Mutating a nanobody against a Pseudoalteromonas XRE family regulator

The target is an XRE family transcriptional regulator from Pseudoalteromonas, possibly a single domain of it.

Target sequence: MKSEDFRSFLNKYRLSKQQAMHIFGFKKTTYHKYTSPKYEEEMSNSVSIICECLDHMGKGKAKRYLELKLSTHRDKSVRKLLT

Starting nanobody, numbered sequentially along the chain: QVQLVESGGGLVQAGGSLRLSCAVSGRTASDYDVGWFRQAPGKEREFVAGISWSGRTTYVADSAKGRFTISRDNAKNSVYLQMDSLKPEDTALYYCAANWNADEDDWPQAKYYYYWGQGTQVTVSS

Backbone model:
């Protein structure tokens, strides 16, 4: 999985920076690296597997799971996916 | 690949207004946040305003708050900086730049911008 594919995944579920950092356990520097159009290396296998598993669930089930995971975030504005 | 071209700069008297435009082109142009920066001679580059890819969130630097408004039209792939109540200290070369899906904590930081325009000159006479 390349950064272009990861950006497409984030766009599909409309994940913000803070939501993606929470879901994937990224620090800010890792988030910026993996979303950069200048980053040409393969993503970590764990990121690729997470994205593949969520895509396999189908969009509706994946959205519900992502919102469950986001529900633990301390900032209420991060807990809900954008519509 | 995303490309940015600024326009709308020029000479204006103090108290006047200008609208800068940033044309954002490329296949994924509408996916990018856009920030406006400026640099006056002998000064460091300064963040002015930022807008999210969707246009829903904006952030304006304290030096421009209440005078400058940032907006975007994704149908035209354009971002606008409306500058009102211009002062001589607003004289600078203005750049637009693109970052991907960030927020107001990141937008003031030039290091997070991947694509930059060439700049448009704004000169405010007293």
């Amino acid at each position: 999985m390349k950064s272009e594919d990861f950006r497409s995944f984030l766009n599909k579920y409309r994940l913000s920076k803070q939501q993606a950092m929470h879901i994937f356990g990224f620090k800010k520097t890792t988030y910026h690296k993996y979303t950069s159009p200048k980053y040409e290396e393969e993503m970590s296998n764990s990121v690729s597997i997470i994205c593949e598993c969520l895509d396999h669930m189908g969009k509706g089930k994946a959205k519900r799971y992502l919102e469950l995971k986001l529900s633990t975030h301390r900032d209420k504005s991060v807990r809900k996916l954008l519509t | 690949q995303v490309q940015l071209v600024e326009s709308g700069g020029g000479l204006v008297q103090a108290g006047g207004s200008l609208r800068l435009s940033c044309a954002v082109s490329g296949r994924t142009a509408s996916d990018y946040d856009v920030g406006w920066f400026r640099q006056a001679p002998g000064k460091e580059r300064e963040f002015v305003a930022g807008i999210s890819w969707s246009g829903r969130t904006t952030y304006v630097a304290d030096s421009a708050k209440g005078r400058f408004t940032i907006s975007r039209d994704n149908a035209k792939n354009s971002v606008y900086l409306q500058m009102d109540s211009l002062k001589p200290e607003d004289t600078a070369l203005y750049y637009c730049a693109a970052n991907w899906n960030a927020d107001e904590d990141d937008w003031p930081q030039a290091k997070y911008y991947y694509y930059w325009g060439q700049g448009t000159q704004v000169t405010v006479s007293s």

All structures and effects here are computed, not measured, with each effect obtained by comparing predicted interfaces.

The first mutant, Ser54Thr/Tyr114Asp, is predicted to be damaging, so the starting nanobody remains the running best. Ser54 in CDR2 has no stable contact to lose, but Tyr114 in CDR3 lies against the target's Ser36 and Pro37 and hydrogen-bonds to its His32 backbone. The mutant cannot be placed reliably on the target. Losing a ring that covers proline is the likelier cause.

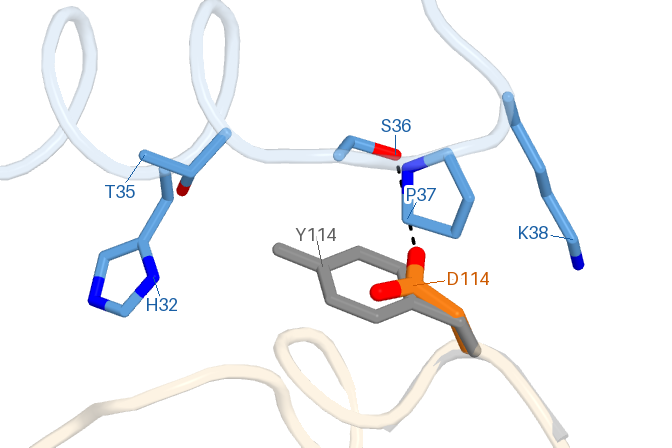
Tyr114Asp near the target's His32, Ser36 and Pro37, with the old side chain gray, the new one orange and target residues blue. Only one of the repeated predictions is pictured each time, with dashes for its possible hydrogen bonds; the text goes by what most predictions agree on, which may be fewer bonds.

With Asn101Val/Asp106Phe, both in CDR3, predicted affinity falls steeply. Asn101 hydrogen-bonds to the target's Tyr31 and Leu15 backbone, while Asp106 forms salt bridges with its Lys17 and Lys28 and a hydrogen bond with His32. No dependable binding mode emerges, plausibly because hydrophobic side chains cannot supply these polar interactions.

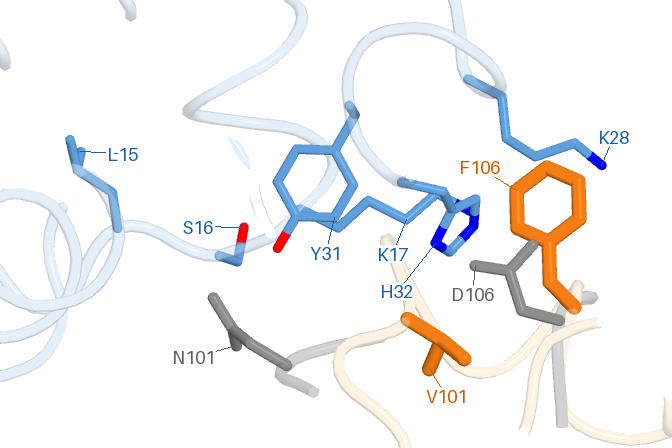
Asn101Val/Asp106Phe laid onto the earlier pose, near the target's Leu15, Lys17, Lys28, Tyr31 and His32.

Asp103Ser/Asp106Trp is predicted to be very damaging, and its placement is uncertain. In the running best, both CDR3 aspartates pair with the target's Lys17. Neutral replacements leave that lysine without its acidic partners, and tryptophan may also crowd the site.

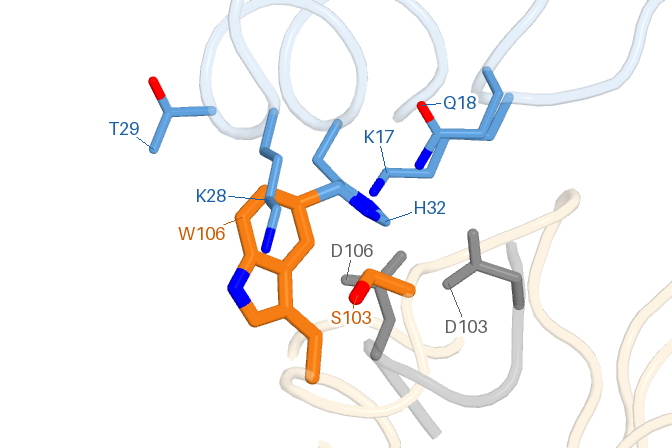
Asp103Ser/Asp106Trp near the target's Lys17, Lys28 and His32.

For Asp31Tyr/Trp100Phe/Asn101Arg, predicted affinity rises sharply, and this mutant becomes the running best. In CDR1, Asp31 only hydrogen-bonded to the target's Asn11, whereas tyrosine lies along its helix at Arg7, Ser8 and Asn11 and hydrogen-bonds to Ser8. In CDR3, Phe100 keeps tryptophan's contacts with the target's Arg7, Leu10 and Thr35.

Arg101 retains hydrogen bonds to the target's Leu15 backbone and, through its own backbone, to the target's Tyr31. It adds bonds to Asn11 and the Leu10 backbone, as suits a long side chain rich in hydrogen-bond donors. The binder's Trp53 and Arg56 also reach the target's Leu82. No single mutation can be given the credit.

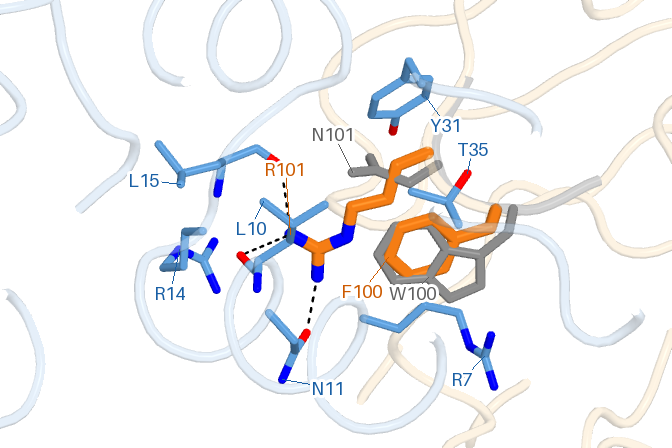
Trp100Phe and Asn101Arg near the target's Arg7, Leu10, Asn11, Leu15 and Thr35.

Tyr31Ser/Arg101Phe brings a large fall in predicted affinity, with no convincing arrangement of the complex. Serine is probably too short to cover the target's Arg7, Ser8 and Asn11, and phenylalanine cannot donate arginine's hydrogen bonds to the target backbone.

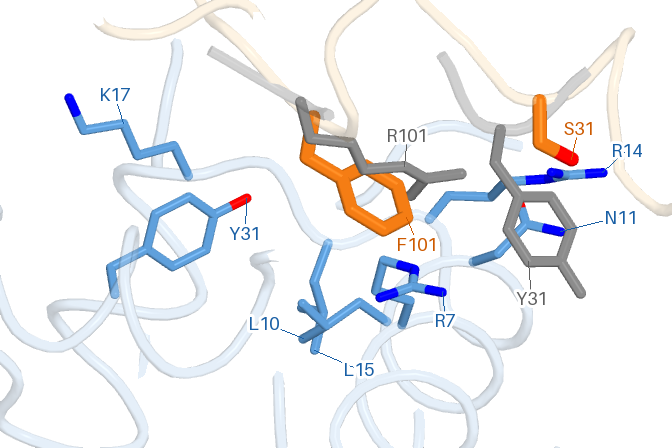
Tyr31Ser/Arg101Phe near the target's Arg7, Leu10, Asn11 and Leu15.

Tyr31Phe/Asp103Thr is predicted to be damaging. The binder's Phe31 still rests on the target's Ser8 and Asn11, but loses the Ser8 hydrogen bond and the Arg7 contact. Thr103 touches the target's Lys17 without aspartate's salt bridge or its hydrogen bond to Gln18, and the binder's Asp106 loses its bond to His32. Similar shape, it seems, does not make up for a missing hydroxyl and charge.

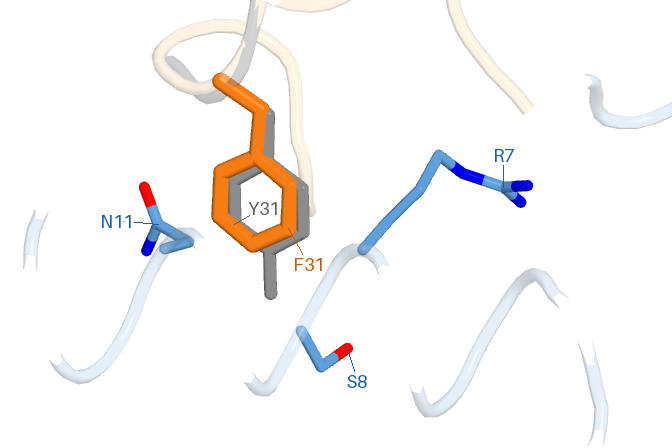
Tyr31Phe beside the target's Arg7, Ser8 and Asn11.

Predicted affinity falls with Val34Met/Trp107Tyr, in CDR1 and CDR3 respectively. Neither position contacts the target consistently, before or after. Yet the binder's Tyr31 loses its packing on the target's Ser8, and Arg101 loses its Leu10 backbone bond and its packing on Asn11. The mutated residues may help hold the loops in shape.

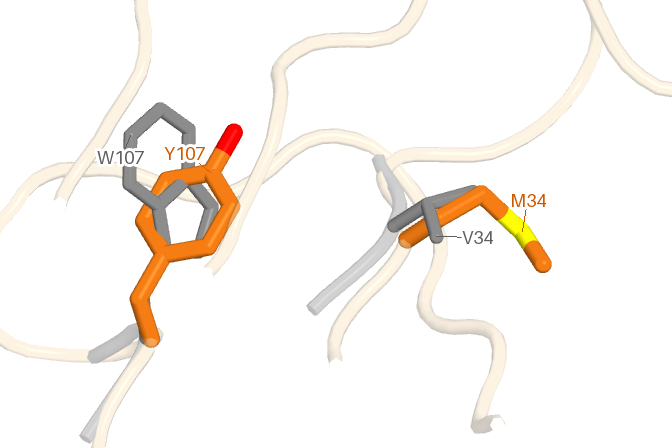
Val34Met/Trp107Tyr, with no target residue near enough to draw.

Trp53Tyr/Phe100Tyr is predicted to be highly damaging. In CDR2, Trp53 lay against the target's Arg14 and Leu82; tyrosine touches Ser16 and Leu82 and hydrogen-bonds to the Arg14 backbone. Tyr100 keeps phenylalanine's contacts and adds hydrogen bonds to the target's Asn11 and Arg7 backbone. However, the binder's Tyr31 stops packing on Arg7 and Ser8. New hydrogen bonds may be a poor trade when they disturb a neighbour's fit.

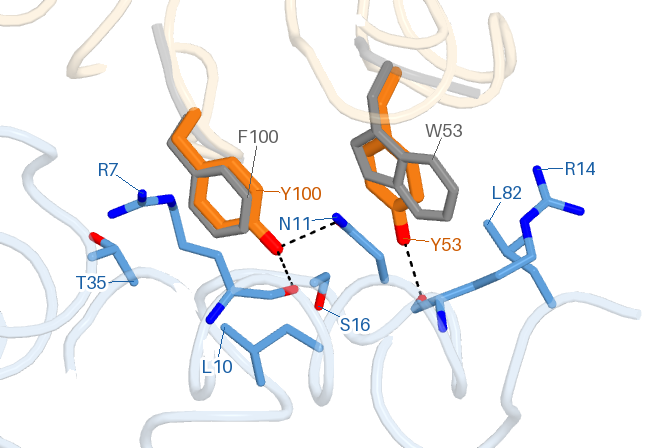
Trp53Tyr/Phe100Tyr near the target's Arg7, Asn11, Arg14, Ser16 and Leu82.

Ser30Thr/Ala102Ser is predicted to be tolerated, with about the same result as the running best, and is not carried forward. Position 30 in CDR1 stays out of steady contact. In CDR3, Ala102 grazes the target's Lys17, and serine grazes both Lys17 and His32. Small changes at such marginal contacts appear to matter little.

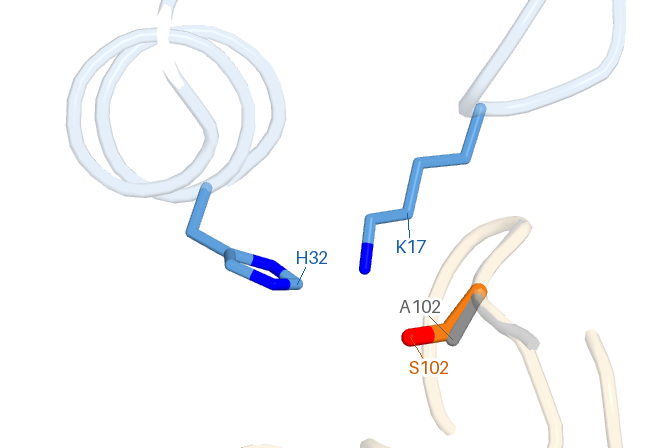
Ala102Ser near the target's Lys17 and His32.

With Phe100Trp/Tyr114His, predicted affinity falls a long way. His114 keeps tyrosine's contacts with the target's Ser36 and Pro37. Trp100 keeps phenylalanine's and adds a hydrogen bond to the target's Tyr31. Meanwhile the binder's own Tyr31 loses its packing on Arg7 and Ser8, though it gains a bond to Asn11, and Arg101 loses its Leu15 backbone bond. Tryptophan was accommodated in the starting design, so it may be too bulky specifically beside these larger neighbours, although His114 could contribute too.

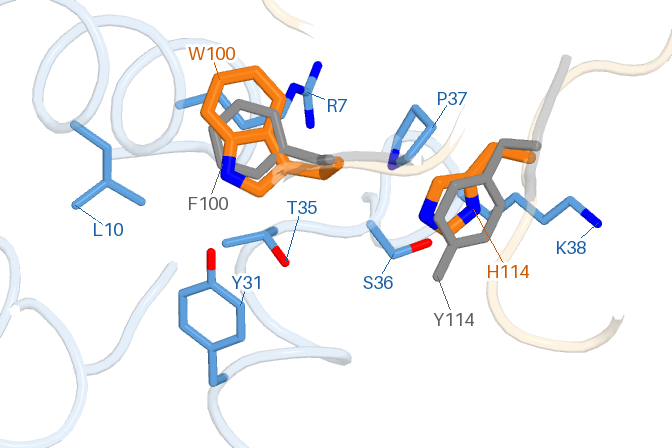
Phe100Trp/Tyr114His near the target's Arg7, Leu10, Tyr31, Ser36 and Pro37.

Gln109Glu/Tyr114Asp/Tyr115Phe, all in CDR3, is predicted to be damaging. Position 109 only brushes the target's Lys28 either way, so the new charge makes no salt bridge. Phe115 rests on the target's Pro37 as tyrosine did. Asp114 also touches Pro37 but gives up Ser36, again suggesting that a broad ring suits this loop better than a short acid.

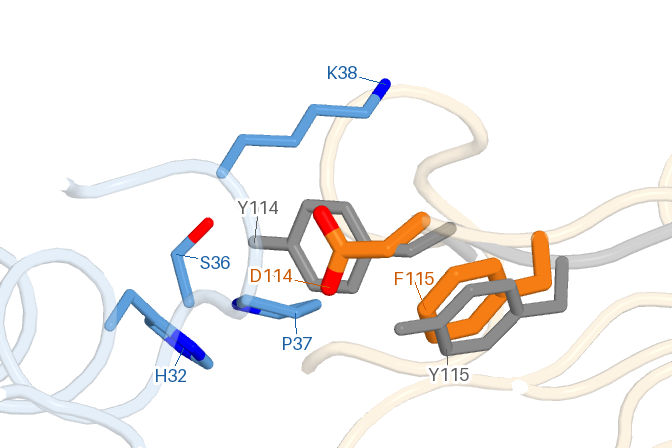
Tyr114Asp and Tyr115Phe near the target's Ser36, Pro37 and Lys38.

Trp53Glu/Arg56Leu/Phe100Asn produces a severe fall in predicted affinity and leaves the binding mode unresolved. It replaces both CDR2 residues that touch the target's Leu82, along with the ring against its Arg7, Leu10 and Thr35. Glutamate might pair with the target's Arg14, but exchanging large aromatics for smaller polar groups probably costs too much packing.

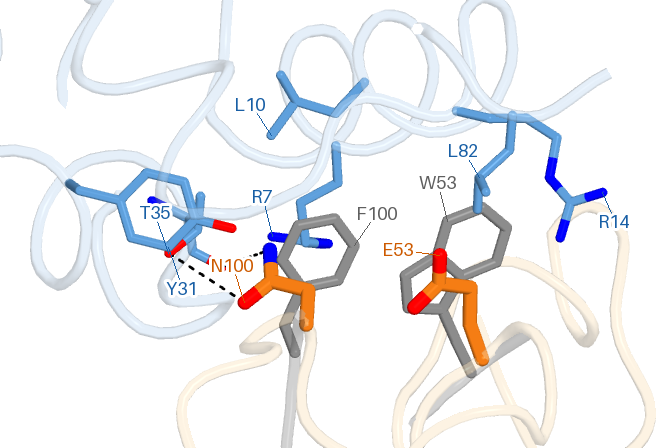
Trp53Glu and Phe100Asn near the target's Arg7, Leu10, Arg14, Thr35 and Leu82.

Tyr32Arg/Phe100Leu/Asp103Phe is predicted to be strongly damaging. Tyr32 in CDR1 lightly touches the target's Arg7 and Pro37, so arginine there could bring like charges together. Leucine lacks the flat face of Phe100, and Phe103 cannot form the salt bridge to the target's Lys17. Without a trustworthy model of the complex, these remain possibilities.

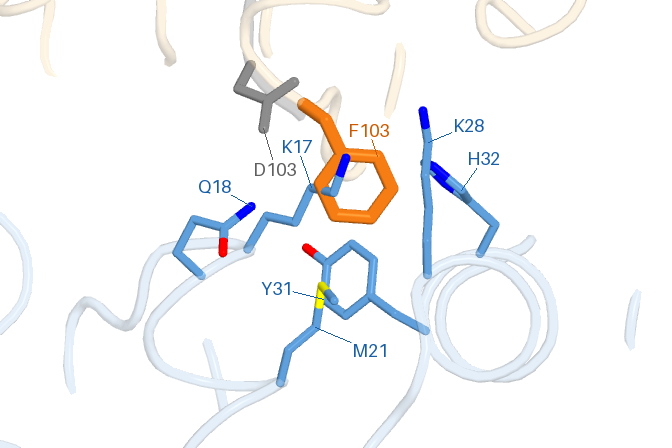
Asp103Phe laid onto the earlier pose, near the target's Lys17 and Gln18.

Predicted affinity falls heavily for Tyr32Met/Trp53Gln/Ala102Gln. Met32 loses tyrosine's light contacts, and Gln53 merely skims the target's Asn11 where tryptophan covered Arg14 and Leu82. Gln102 gains a hydrogen bond to the target's His32, but the binder's Tyr31 slips off Arg7 and Ser8, and Arg101 shifts its packing from Asn11 to Leu15 and Ser16. The new bond apparently cannot offset the lost aromatic packing.

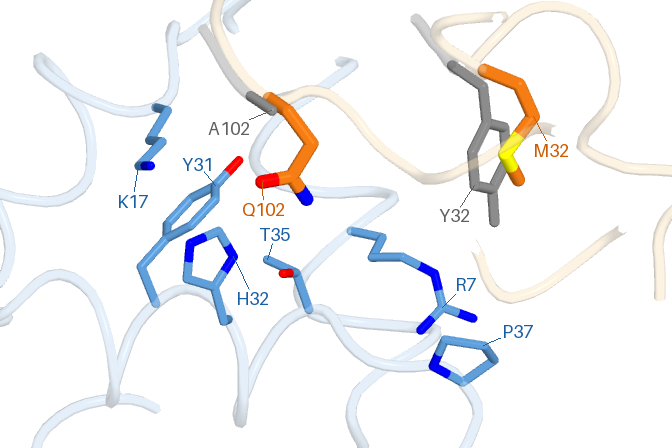
Tyr32Met and Ala102Gln near the target's Arg7, Lys17, His32 and Pro37.

Ala102Tyr/Tyr112Gly, both in CDR3, is predicted to be very damaging. Glycine removes the side chain that lay on the target's His32, and Tyr102 makes only glancing contact with that histidine. The nanobody shifts, its Asp106 losing the His32 hydrogen bond and its Tyr114 leaving Ser36. Added bulk at 102, a more flexible loop at 112, or both could be responsible.

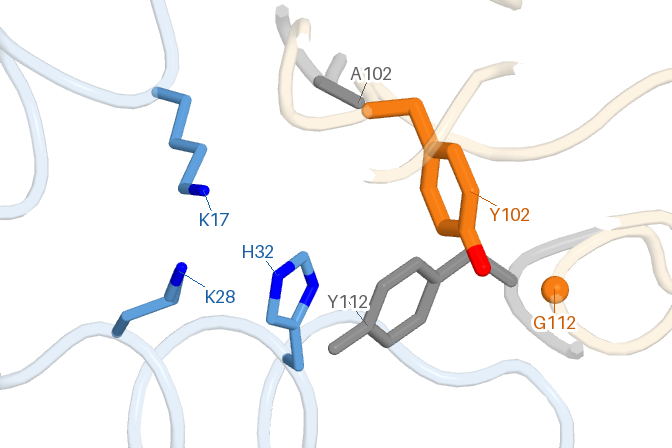
Ala102Tyr/Tyr112Gly near the target's Lys17, Lys28 and His32.

Ser54Thr/Asn99Ile is predicted to be advantageous and becomes the running best. Thr54, like serine, just brushes the target's Arg14 and Leu82, and position 99 in CDR3 has no lasting contact with either side chain. The binder's Arg56 even loses its packing on Leu82. The contacts do not explain the gain, though these beta-branched residues might steady the loops. Threonine's presence here also points to Tyr114Asp as the trouble in the first mutant.

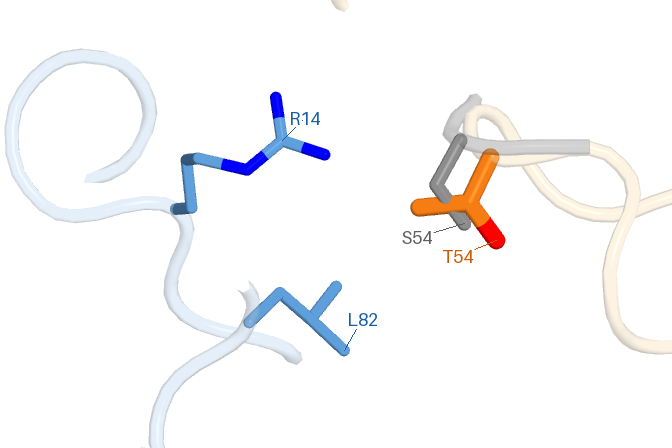
Ser54Thr near the target's Arg14 and Leu82.

With Ala110Glu/Tyr112Asn, both in CDR3, predicted affinity rises, and the pair joins the running best. Position 110 makes no steady contact before or after, and Asn112 lies against the target's His32 as tyrosine did, so a ring is not required there. Again the contacts offer no explanation. The extra negative charge may suit this lysine-rich surface at a distance.

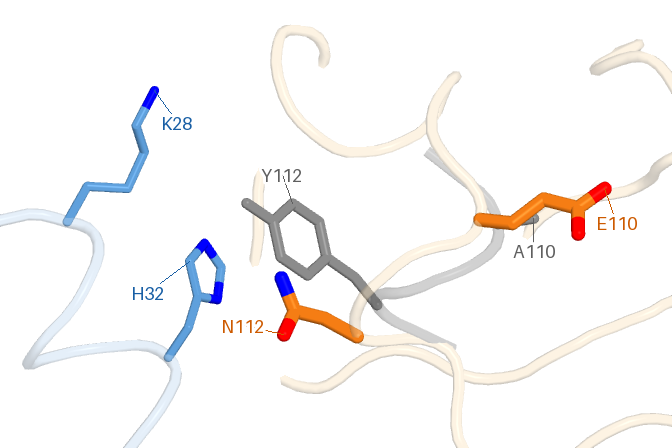
Ala110Glu/Tyr112Asn near the target's Lys28 and His32.

Tyr31Asp/Arg56Gly/Arg101Asn is predicted to be damaging, and the running best stands. Gly56 removes a positive charge close to the target's Arg14, which might be expected to help. But Asp31 touches only the target's Asn11, and Asn101 keeps the bonds to the target's Leu15 and Tyr31 while losing those to Leu10 and Asn11. Restoring these starting residues probably sacrifices reach along the helix, though the glycine's effect cannot be separated.

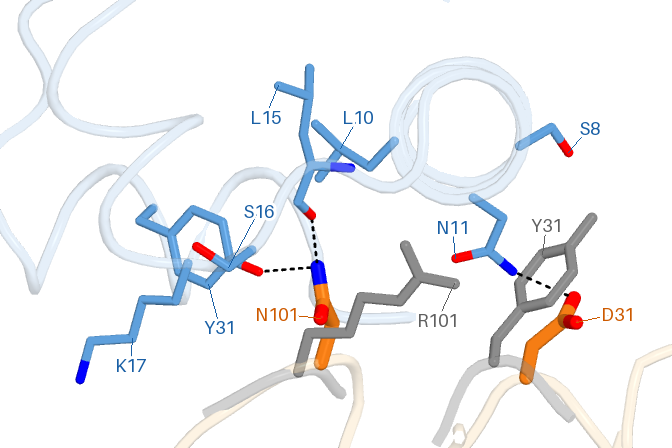
Tyr31Asp and Arg101Asn near the target's Ser8, Leu10, Asn11 and Leu15.

The best design overall carries Asp31Tyr/Ser54Thr/Asn99Ile/Trp100Phe/Asn101Arg/Ala110Glu/Tyr112Asn. Its predicted affinity is far above that of the starting nanobody, and its interface is modelled with confidence.

Final sequence: QVQLVESGGGLVQAGGSLRLSCAVSGRTASYYDVGWFRQAPGKEREFVAGISWTGRTTYVADSAKGRFTISRDNAKNSVYLQMDSLKPEDTALYYCAAIFRADEDDWPQEKNYYYWGQGTQVTVSS

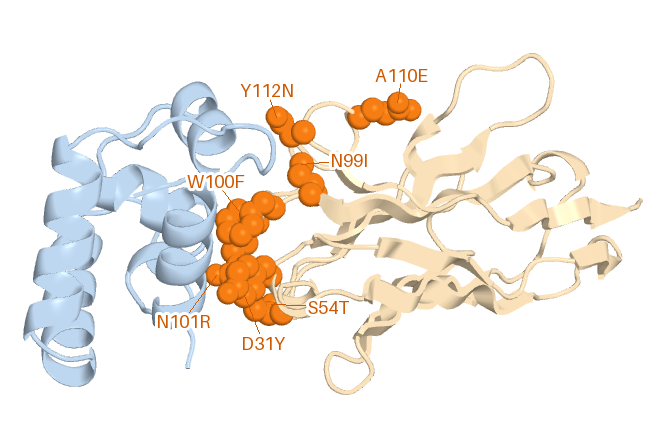
The whole final complex, with the target pale blue, the binder pale orange and side chains that differ from the start as orange spheres.

Against the target's helix from Arg7 to Asn11, the predictions favor a close-fitting group on the binder: tyrosine at 31 to pack and hydrogen-bond to Ser8, phenylalanine at 100 against Leu10 and Thr35, and arginine at 101 to reach Asn11 and the Leu10 and Leu15 backbone. Nearby, they favor tryptophan at 53 over the target's Arg14 and Leu82, and the binder's Arg27 forms a salt bridge with Glu4 in the final model.

Around the target's Lys17 and His32, they favor aspartates at binder positions 103 and 106, a small residue at 102, and a side chain at 112 that can touch the histidine, for which asparagine suffices. The target's Ser36 to Lys38 loop is best covered by tyrosine at 114, with another ring at 115 on Pro37. Thr54 with Ile99, and Glu110 with Asn112, are favored as pairs for less certain reasons.

The predictions disfavor neutralizing the aspartates, putting hydrophobic residues at 101, making Phe100 larger or non-aromatic, and giving up aromatic coverage at 31, 53 or 114. They also urge care at 34 and 107, which may support the interface without touching it. Because every mutant combines mutations, these preferences are inferences from recurring patterns.